# Tuning a minibinder against an archaeal K Homology domain-containing protein

The target is a K Homology domain-containing protein from Archaea.

Target sequence: MRVERINIPKERIAPAIGAGGEVRERIEGETGVELDFDSETGLVMIKGKEENPVGLMTARDVIKAIGRGFSPEKAFGLFNEEIYLDAIDITRYSGKSKKAKTRLKGRVIGRDGKTRRLIEEYTDTSLSIYGKTVACIGFPEKVQVVREAVHMLLDGAPHSAVYNFLEEKKEEAEKPLELWK

Starting binder: MTQEELEEMFDKFYDLLIDFLQKFDDDFDEFTFEAKVEFRKLERAIESGEPVSEEDLDEYERVIRKLEKLR

Folding the sequences together gives this model.
């Protein structure tokens, strides 16, 4: 029996359990692990059999995604073994300034959420801007495109440059690239 | 490489990755993402029984060695 211990924000424990425990039950059923939640500390204990290391890793990522602000429905995408979670620390760009952090989060979200939606649509990923992170769920190649786009936004690149980059990457993925060997 | 050798590599990779993830309780690092991807690729290769290319083996070993250095 192996045990993982992870922390998520206390306010995310209730979403991770679900109203009738249905989120916890879904994670336990899909991964074969046992979950114990501590709503007072935000601690989650993940208990898995030694022969089930991938189930333990998957459960960890689903719970981390919920902690990073994803709805359970979005986090469940991680049950697909080809889907991955990635996160970028906004404070590496903002430093200690709360005002700078808020402004940079605003750049990633965009007016009325437009920038986030365009990133998601171009890359077929899900994004969550929560606390001090931008988190992404999707296929590895797409997640790496998102990481680069988000880095551009956090570095202050014009939104038009980011959209052109995303469009270019989407077209490359849709065409055979026979000459790239 | 034999199936038994791949399974030994997987067990070693898993132990190193778990220790690394517990020590660095965040997923902000690009290497963390890369390590998780390669770990899942190795698991799928073992599960499928398909031959593993030399290029994939080199990547698994590279990630394992980096995890060992970061331990």
């Amino acid at each position: 029996m192996r045990v993982e211990r992870i922390n998520i924000p206390k306010e995310r424990i209730a979403p991770a359990i679900g109203a009738g425990g249905e989120v916890r039950e879904r994670i336990e059923g899909e991964t074969g692990v046992e979950l114990d939640f501590d709503s007072e500390t935000g601690l989650v204990m993940i208990k898995g059999k030694e022969e089930n290391p991938v189930g333990l890793m998957t459960a960890r990522d689903v719970i981390k995604a919920i902690g990073r602000g994803f709805s359970p429905e979005k986090a469940f995408g991680l049950f697909n073994e080809e889907i991955y979670l990635d996160a970028i620390d906004i404070t590496r760009y903002s430093g200690k300034s709360k005002k700078a952090k808020t402004r940079l989060k605003g750049r990633v979200i965009g007016r009325d959420g437009k920038t986030r939606r365009l990133i998601e649509e171009y890359t077929d990923t899900s994004l969550s801007i929560y606390g001090k992170t931008v988190a992404c769920i999707g296929f590895p190649e797409k997640v790496q495109v998102v990481r680069e786009a988000v880095h551009m936004l956090l570095d202050g690149a014009p939104h038009s440059a980011v959209y052109n980059f995303l469009e270019e990457k989407k077209e490359e993925a849709e065409k055979p690239l026979e000459l790239w060997k | 490489m034999t199936q038994e050798e791949l399974e030994e590599m997987f067990d070693k990779f898993y132990d190193l990755l778990i220790d690394f993830l517990q020590k660095f309780d965040d997923d902000f690092d690009e290497f963390t993402f890369e390590a998780k991807v390669e770990f899942r690729k190795l698991e799928r290769a073992i599960e499928s029984g398909e031959p593993v290319s030399e290029e994939d083996l080199d990547e698994y070993e590279r990630v394992i060695r980096k995890l060992e250095k970061l331990r």

All structures here are computed, and every effect on binding is a call based on the modelled interface, not a measurement.

## F28S/E30P

This mutant is predicted to bind tighter than the starting design and becomes the parent. In the binder's loop, Phe28 lies against target Arg68 and Ala87, while Ser28 moves toward Ile88 and Asp89, keeping the backbone hydrogen bond to Arg147. Pro30 touches Arg147 as Glu30 does, and binder Asp27 gains a salt bridge to Arg68. Proline may steady the start of helix 2, but the swaps can't be credited separately.

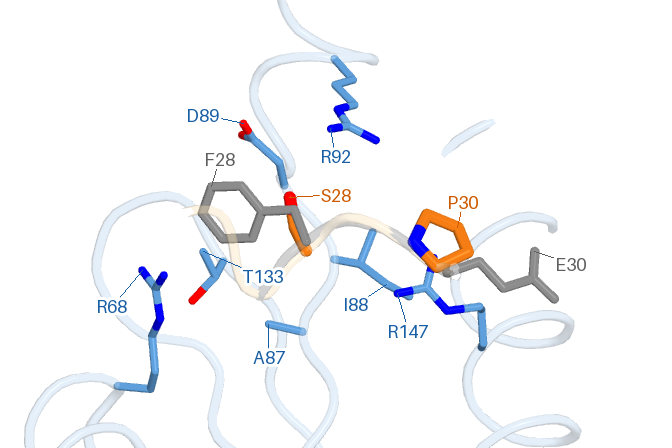
F28S/E30P near target Arg68, Ile88, Asp89 and Arg147, with old side chains gray, new ones orange and target residues blue. Each close-up shows one of several predicted models, with close polar atoms joined by dashes; the discussion ignores those that don't recur across predictions.

## Q22K/V37Y/R40D

For this mutant, the predicted association is strongly disfavored relative to the parent, which stays. No reliable bound arrangement emerges. In the parent, Gln22 touches target Glu4, Val37 meets Tyr84, and Arg40 lies along Glu81 and Tyr84. Tyr37 could crowd that patch, and Asp40 could repel Glu81.

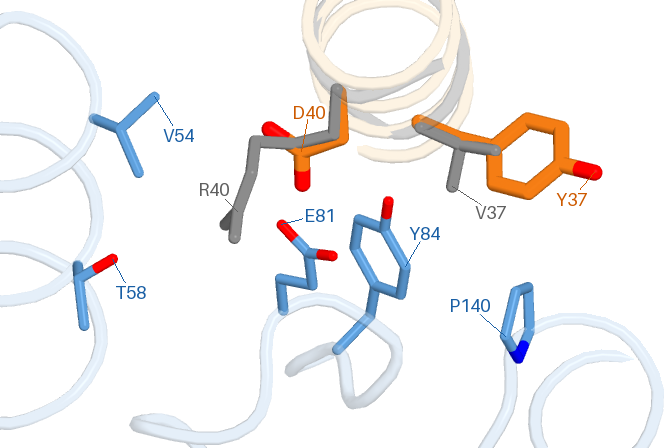
R40D and V37Y laid onto the parent's pose, near target Glu81, Tyr84 and Pro140.

## Y14F/F33L/E43A

Relative to the parent, this mutant is predicted to bind better, so all three swaps carry forward. Phe14, on helix 1, keeps the tyrosine's contacts with target Arg2 and Pro53 and adds the nonpolar Leu56 and Met57. Ala43 removes an acid from beside target Glu81. Either might help. Leu33 keeps only Tyr84 from the broad patch under Phe33, a loss that doesn't explain the gain.

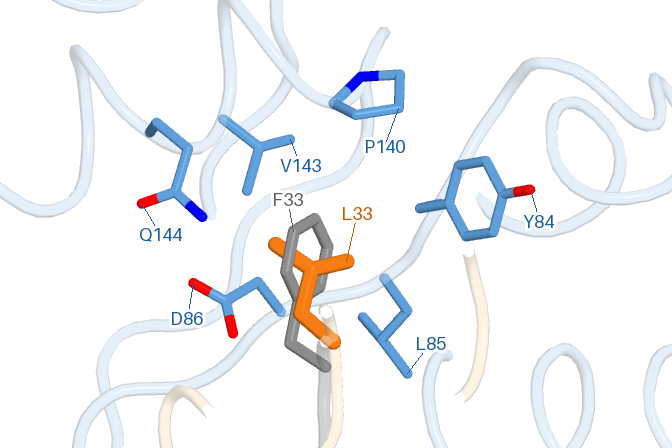
F33L beside target Tyr84, Pro140, Val143 and Gln144.

## D15N

In terms of predicted binding, D15N is neither a gain nor a loss, and the parent stays. The salt bridge from helix 1 to target Arg2 becomes a hydrogen bond, so a neutral polar partner seems sufficient.

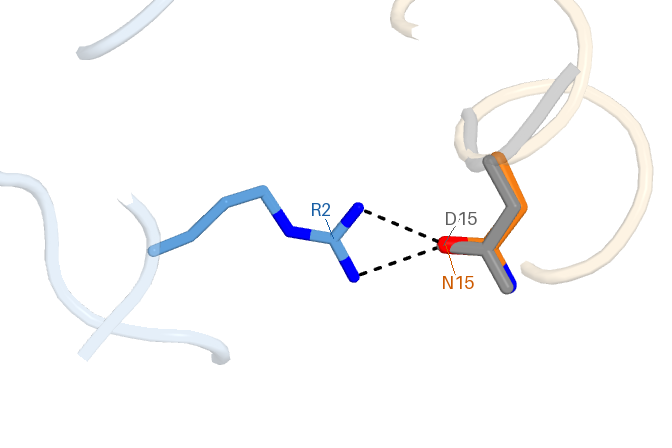
D15N beside target Arg2.

## L21F

The L21F mutant is expected to bind on par with the parent, and it isn't kept. Like the leucine, Phe21 rests on target Met57 and Arg60. The ring appears to fit without reaching anything new.

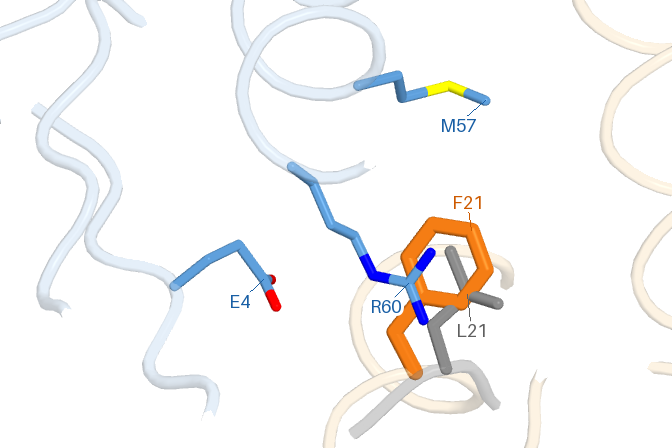
L21F beside target Met57 and Arg60.

## L17I/L33I/R40M

This mutant and the parent are predicted to bind the same, so nothing carries forward. Ile17 keeps the contact with target Met57, while residue 33 shifts from Tyr84 to Asp86, Pro140 and Val143. Met40 gives up the arginine's hydrogen bonds to the backbone of target Glu81 and Ile83, but covers Val54 and Tyr84. Nonpolar contact may compensate for the lost bonds.

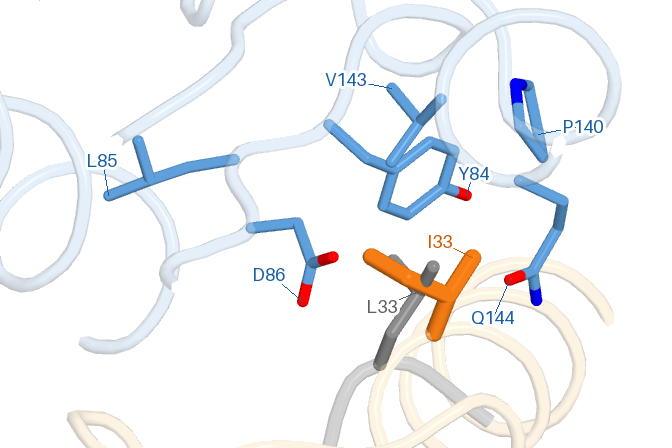
L33I near target Tyr84, Asp86, Pro140 and Val143.

## L21D/K36D

With these swaps, the computed association is far less favorable than the parent's, and both are dropped. The model finds no convincing placement for the binder. Asp21 would put a charge where the leucine touches target Met57. Asp36 would turn the lysine's salt bridge with target Asp61 into a meeting of two acids. Either could be responsible.

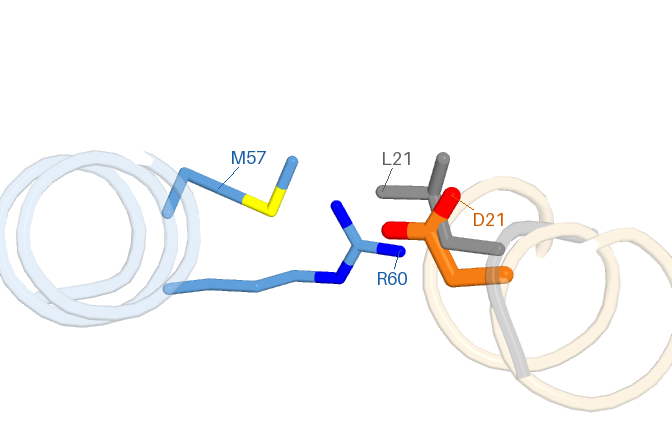
L21D laid onto the parent's pose, beside target Met57 and Arg60.

## L21Y/L33F

As modelled, this mutant binds the same as the parent, which stays. Tyr21 keeps the leucine's partners, target Met57 and Arg60. Where Leu33 meets just Tyr84, Phe33 also spreads over Leu85, Asp86, Pro140, Val143 and Gln144. A wider footprint needn't mean better predicted binding.

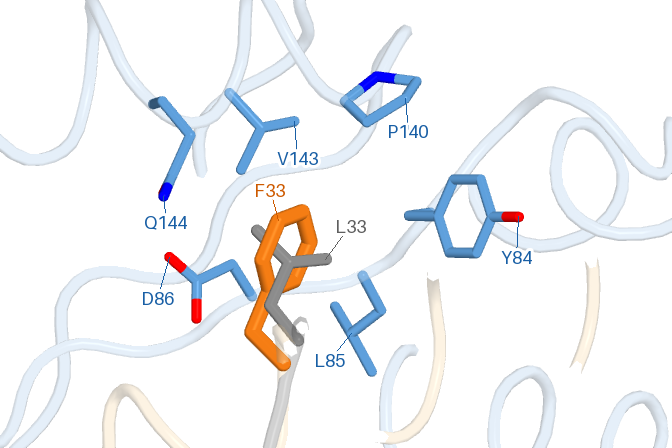
L33F against target Tyr84, Leu85, Asp86, Pro140, Val143 and Gln144.

## D25S/S28D

For predicted binding, this pair is a draw with the parent and isn't kept. Ser25 loses the salt bridge to target Lys64, but binder Asp26 picks one up. Asp28 gives up the serine's contact with target Asp89, forming a salt bridge with Arg147 and a hydrogen bond to His151. The acidic loop seems to have alternative ways of pairing with these basic residues.

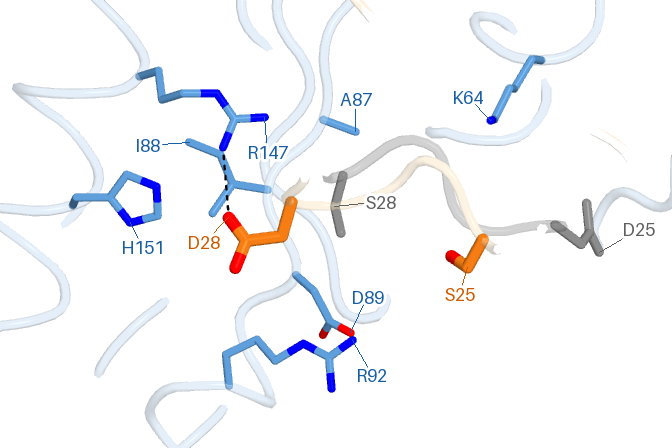
S28D and D25S near target Lys64, Arg92, Arg147 and His151.

## F10H/Q22Y/D25S

This mutant is expected to bind about as well as the parent, which stays. His10 only grazes target Pro53 and Val54, whereas Phe10 sits against Pro53. Tyr22 loses the glutamine's hydrogen bond to Glu4 and skims Arg5 and Arg60, and Ser25 again lets go of Lys64. Added contacts from binder Leu33 and Phe39 may offset these losses.

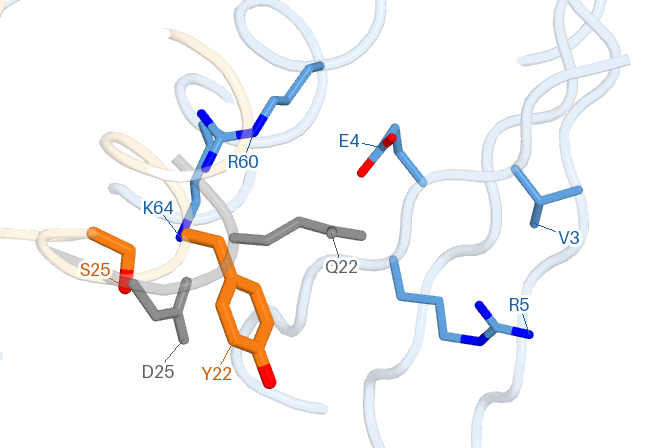
Q22Y and D25S near target Glu4, Arg5, Arg60 and Lys64.

## F10L

The F10L mutant is predicted to bind tighter and becomes the new parent. Both side chains lie against target Pro53, so that contact alone doesn't explain it. Elsewhere, binder Asp11 gains a salt bridge to Arg2, and Ser28 a backbone hydrogen bond with Ala87. Leucine may let helix 1 settle more comfortably.

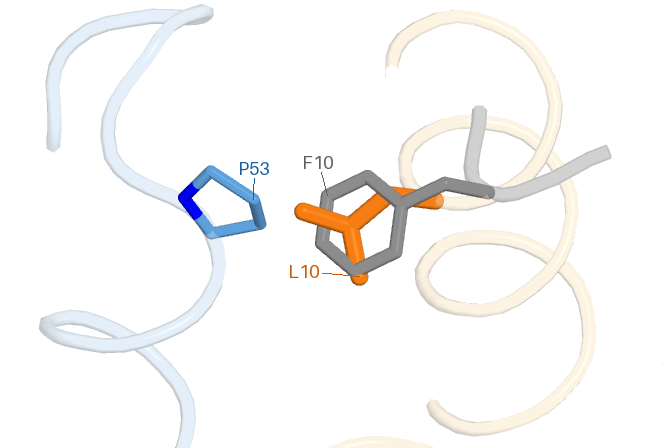
F10L beside target Pro53.

## D11I/L17F

Here the predicted association is disfavored relative to the parent, and neither swap is kept. Ile11 loses the salt bridge to target Arg2 and only brushes Glu50 and Pro53. Phe17 still meets Met57, but binder Ile18 loses touch with Glu4. The missing charge, the extra bulk at 17, or both could be the cause.

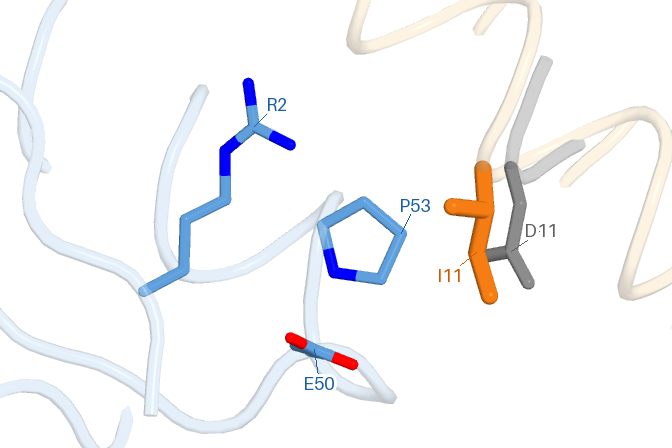
D11I near target Arg2, Glu50 and Pro53.

## E7K/L21V

Against the parent, this mutant is predicted to bind the same, and it is set aside. Binder residue 7 has no lasting target contact with either charge. Val21 leaves target Met57 and hardly reaches Arg60, suggesting that the leucine's full reach is dispensable.

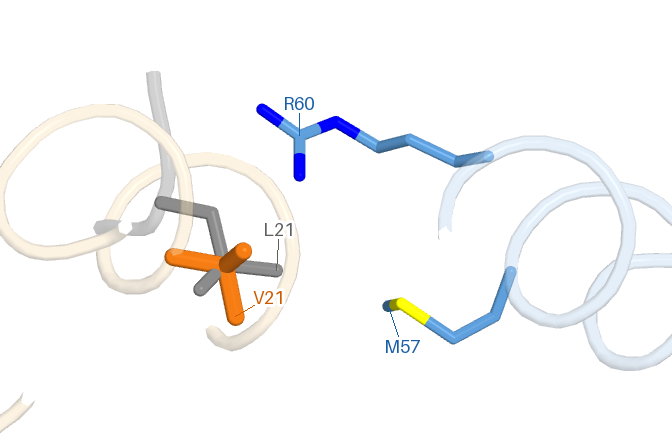
L21V near target Met57 and Arg60.

## D15N/Q22K

In terms of predicted binding, these swaps leave things level, so the parent stays. Asn15 again trades the salt bridge with target Arg2 for a hydrogen bond. Lys22 forms a salt bridge with Glu4, replacing the glutamine's hydrogen bonds to Glu4 and the Arg5 backbone. This tolerance points toward V37Y or R40D as the trouble in Q22K/V37Y/R40D, though the parent has since changed.

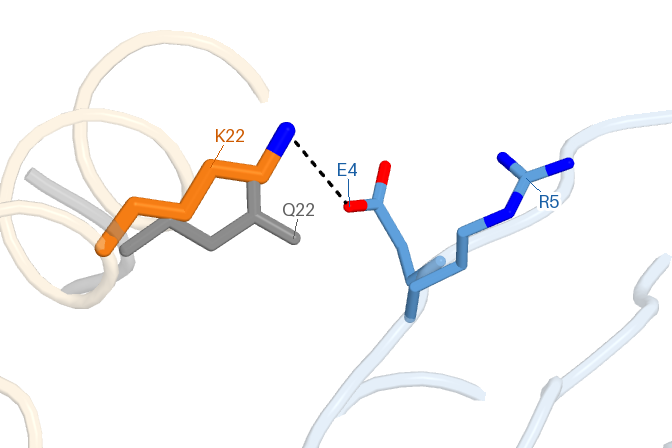
Q22K beside target Glu4 and Arg5.

## S28F/P30E

This mutant is expected to match the parent in binding, and it isn't adopted. Phe28 leaves target Ile88 and Asp89 for Lys64, Leu85, Asp86 and Ala87, keeping the serine's backbone hydrogen bonds to Ala87 and Arg147. Residue 30 is marginal to the interface either way. These swaps undo F28S/E30P, so that earlier gain appears to depend on the rest of the binder.

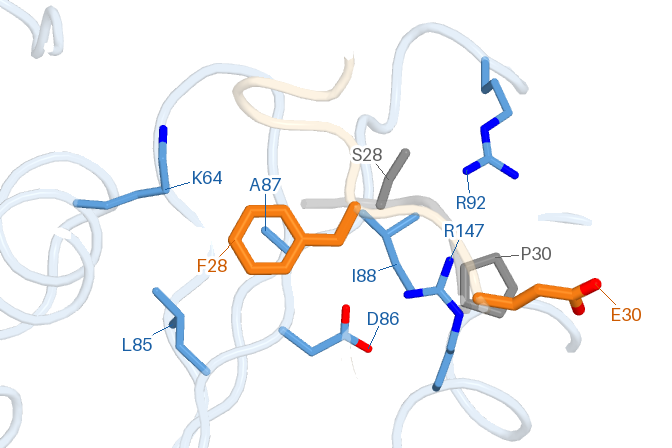
S28F/P30E near target Lys64, Ala87, Ile88 and Arg147.

## L17E/I18V

This mutant is predicted to bind far more weakly than the parent and is dropped. Glu17 abandons target Met57 for a salt bridge with Arg60. The shorter Val18 also loses Met57 and scarcely reaches Glu4. The new ion pair apparently can't make up for the lost nonpolar contact.

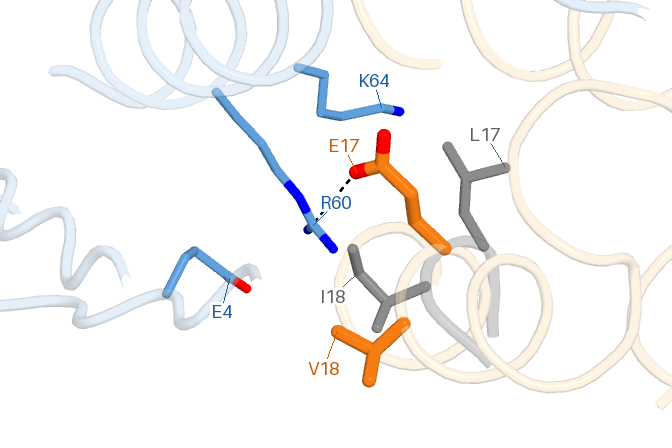
L17E/I18V near target Glu4, Arg60 and Lys64, with the parent laid onto the mutant's pose.

## The resulting binder

The best design is the F10L mutant, which carries F10L/Y14F/F28S/E30P/F33L/E43A overall. Its modelled interface is confident, and it is predicted to bind far better than the start.

Final sequence: MTQEELEEMLDKFFDLLIDFLQKFDDDSDPFTLEAKVEFRKLARAIESGEPVSEEDLDEYERVIRKLEKLR

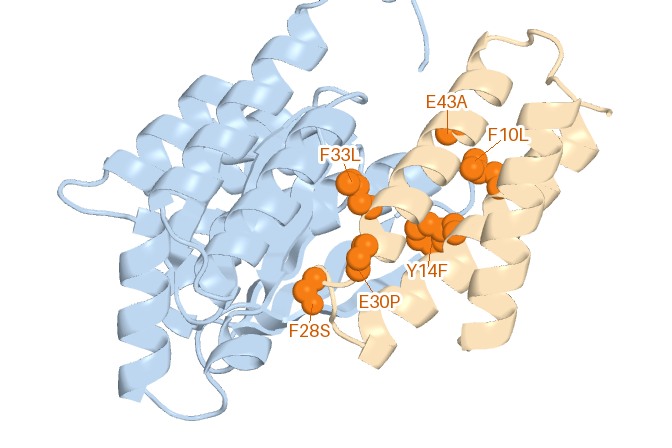
The final complex, with the target pale blue, the binder pale orange and the side chains that differ from the start as orange spheres.

## What this target wants

On helix 1, the predictions favor a nonpolar face over target Pro53, Leu56 and Met57, built from binder Leu10, Phe14, Leu17 and Ile18. Leucine over phenylalanine at 10 is the only gain traced to a single swap. Position 21 accepts aliphatic or aromatic side chains. At the polar edge, keep Asp11 facing target Arg2, with Asp or Asn at 15, and Gln or Lys at 22 near target Glu4.

The binder's loop is permissive: Ser, Asp and Phe at 28 can all make a backbone hydrogen bond with target Ala87.

On helix 2, the predictions favor Leu, Ile or Phe at 33 and Val at 37, over the target's Tyr84 and Pro140 patch. Keep Phe39 near target Met57, Lys36 opposite Asp61, and a long side chain such as Arg or Met at 40. Ala43 avoids placing an acid beside target Glu81.

Avoid acids at binder positions 17, 21, 36 and 40, where they would disturb the Met57 patch or face the target's own acids. Every large predicted loss includes such a swap, though always with another change, so individual blame remains an inference.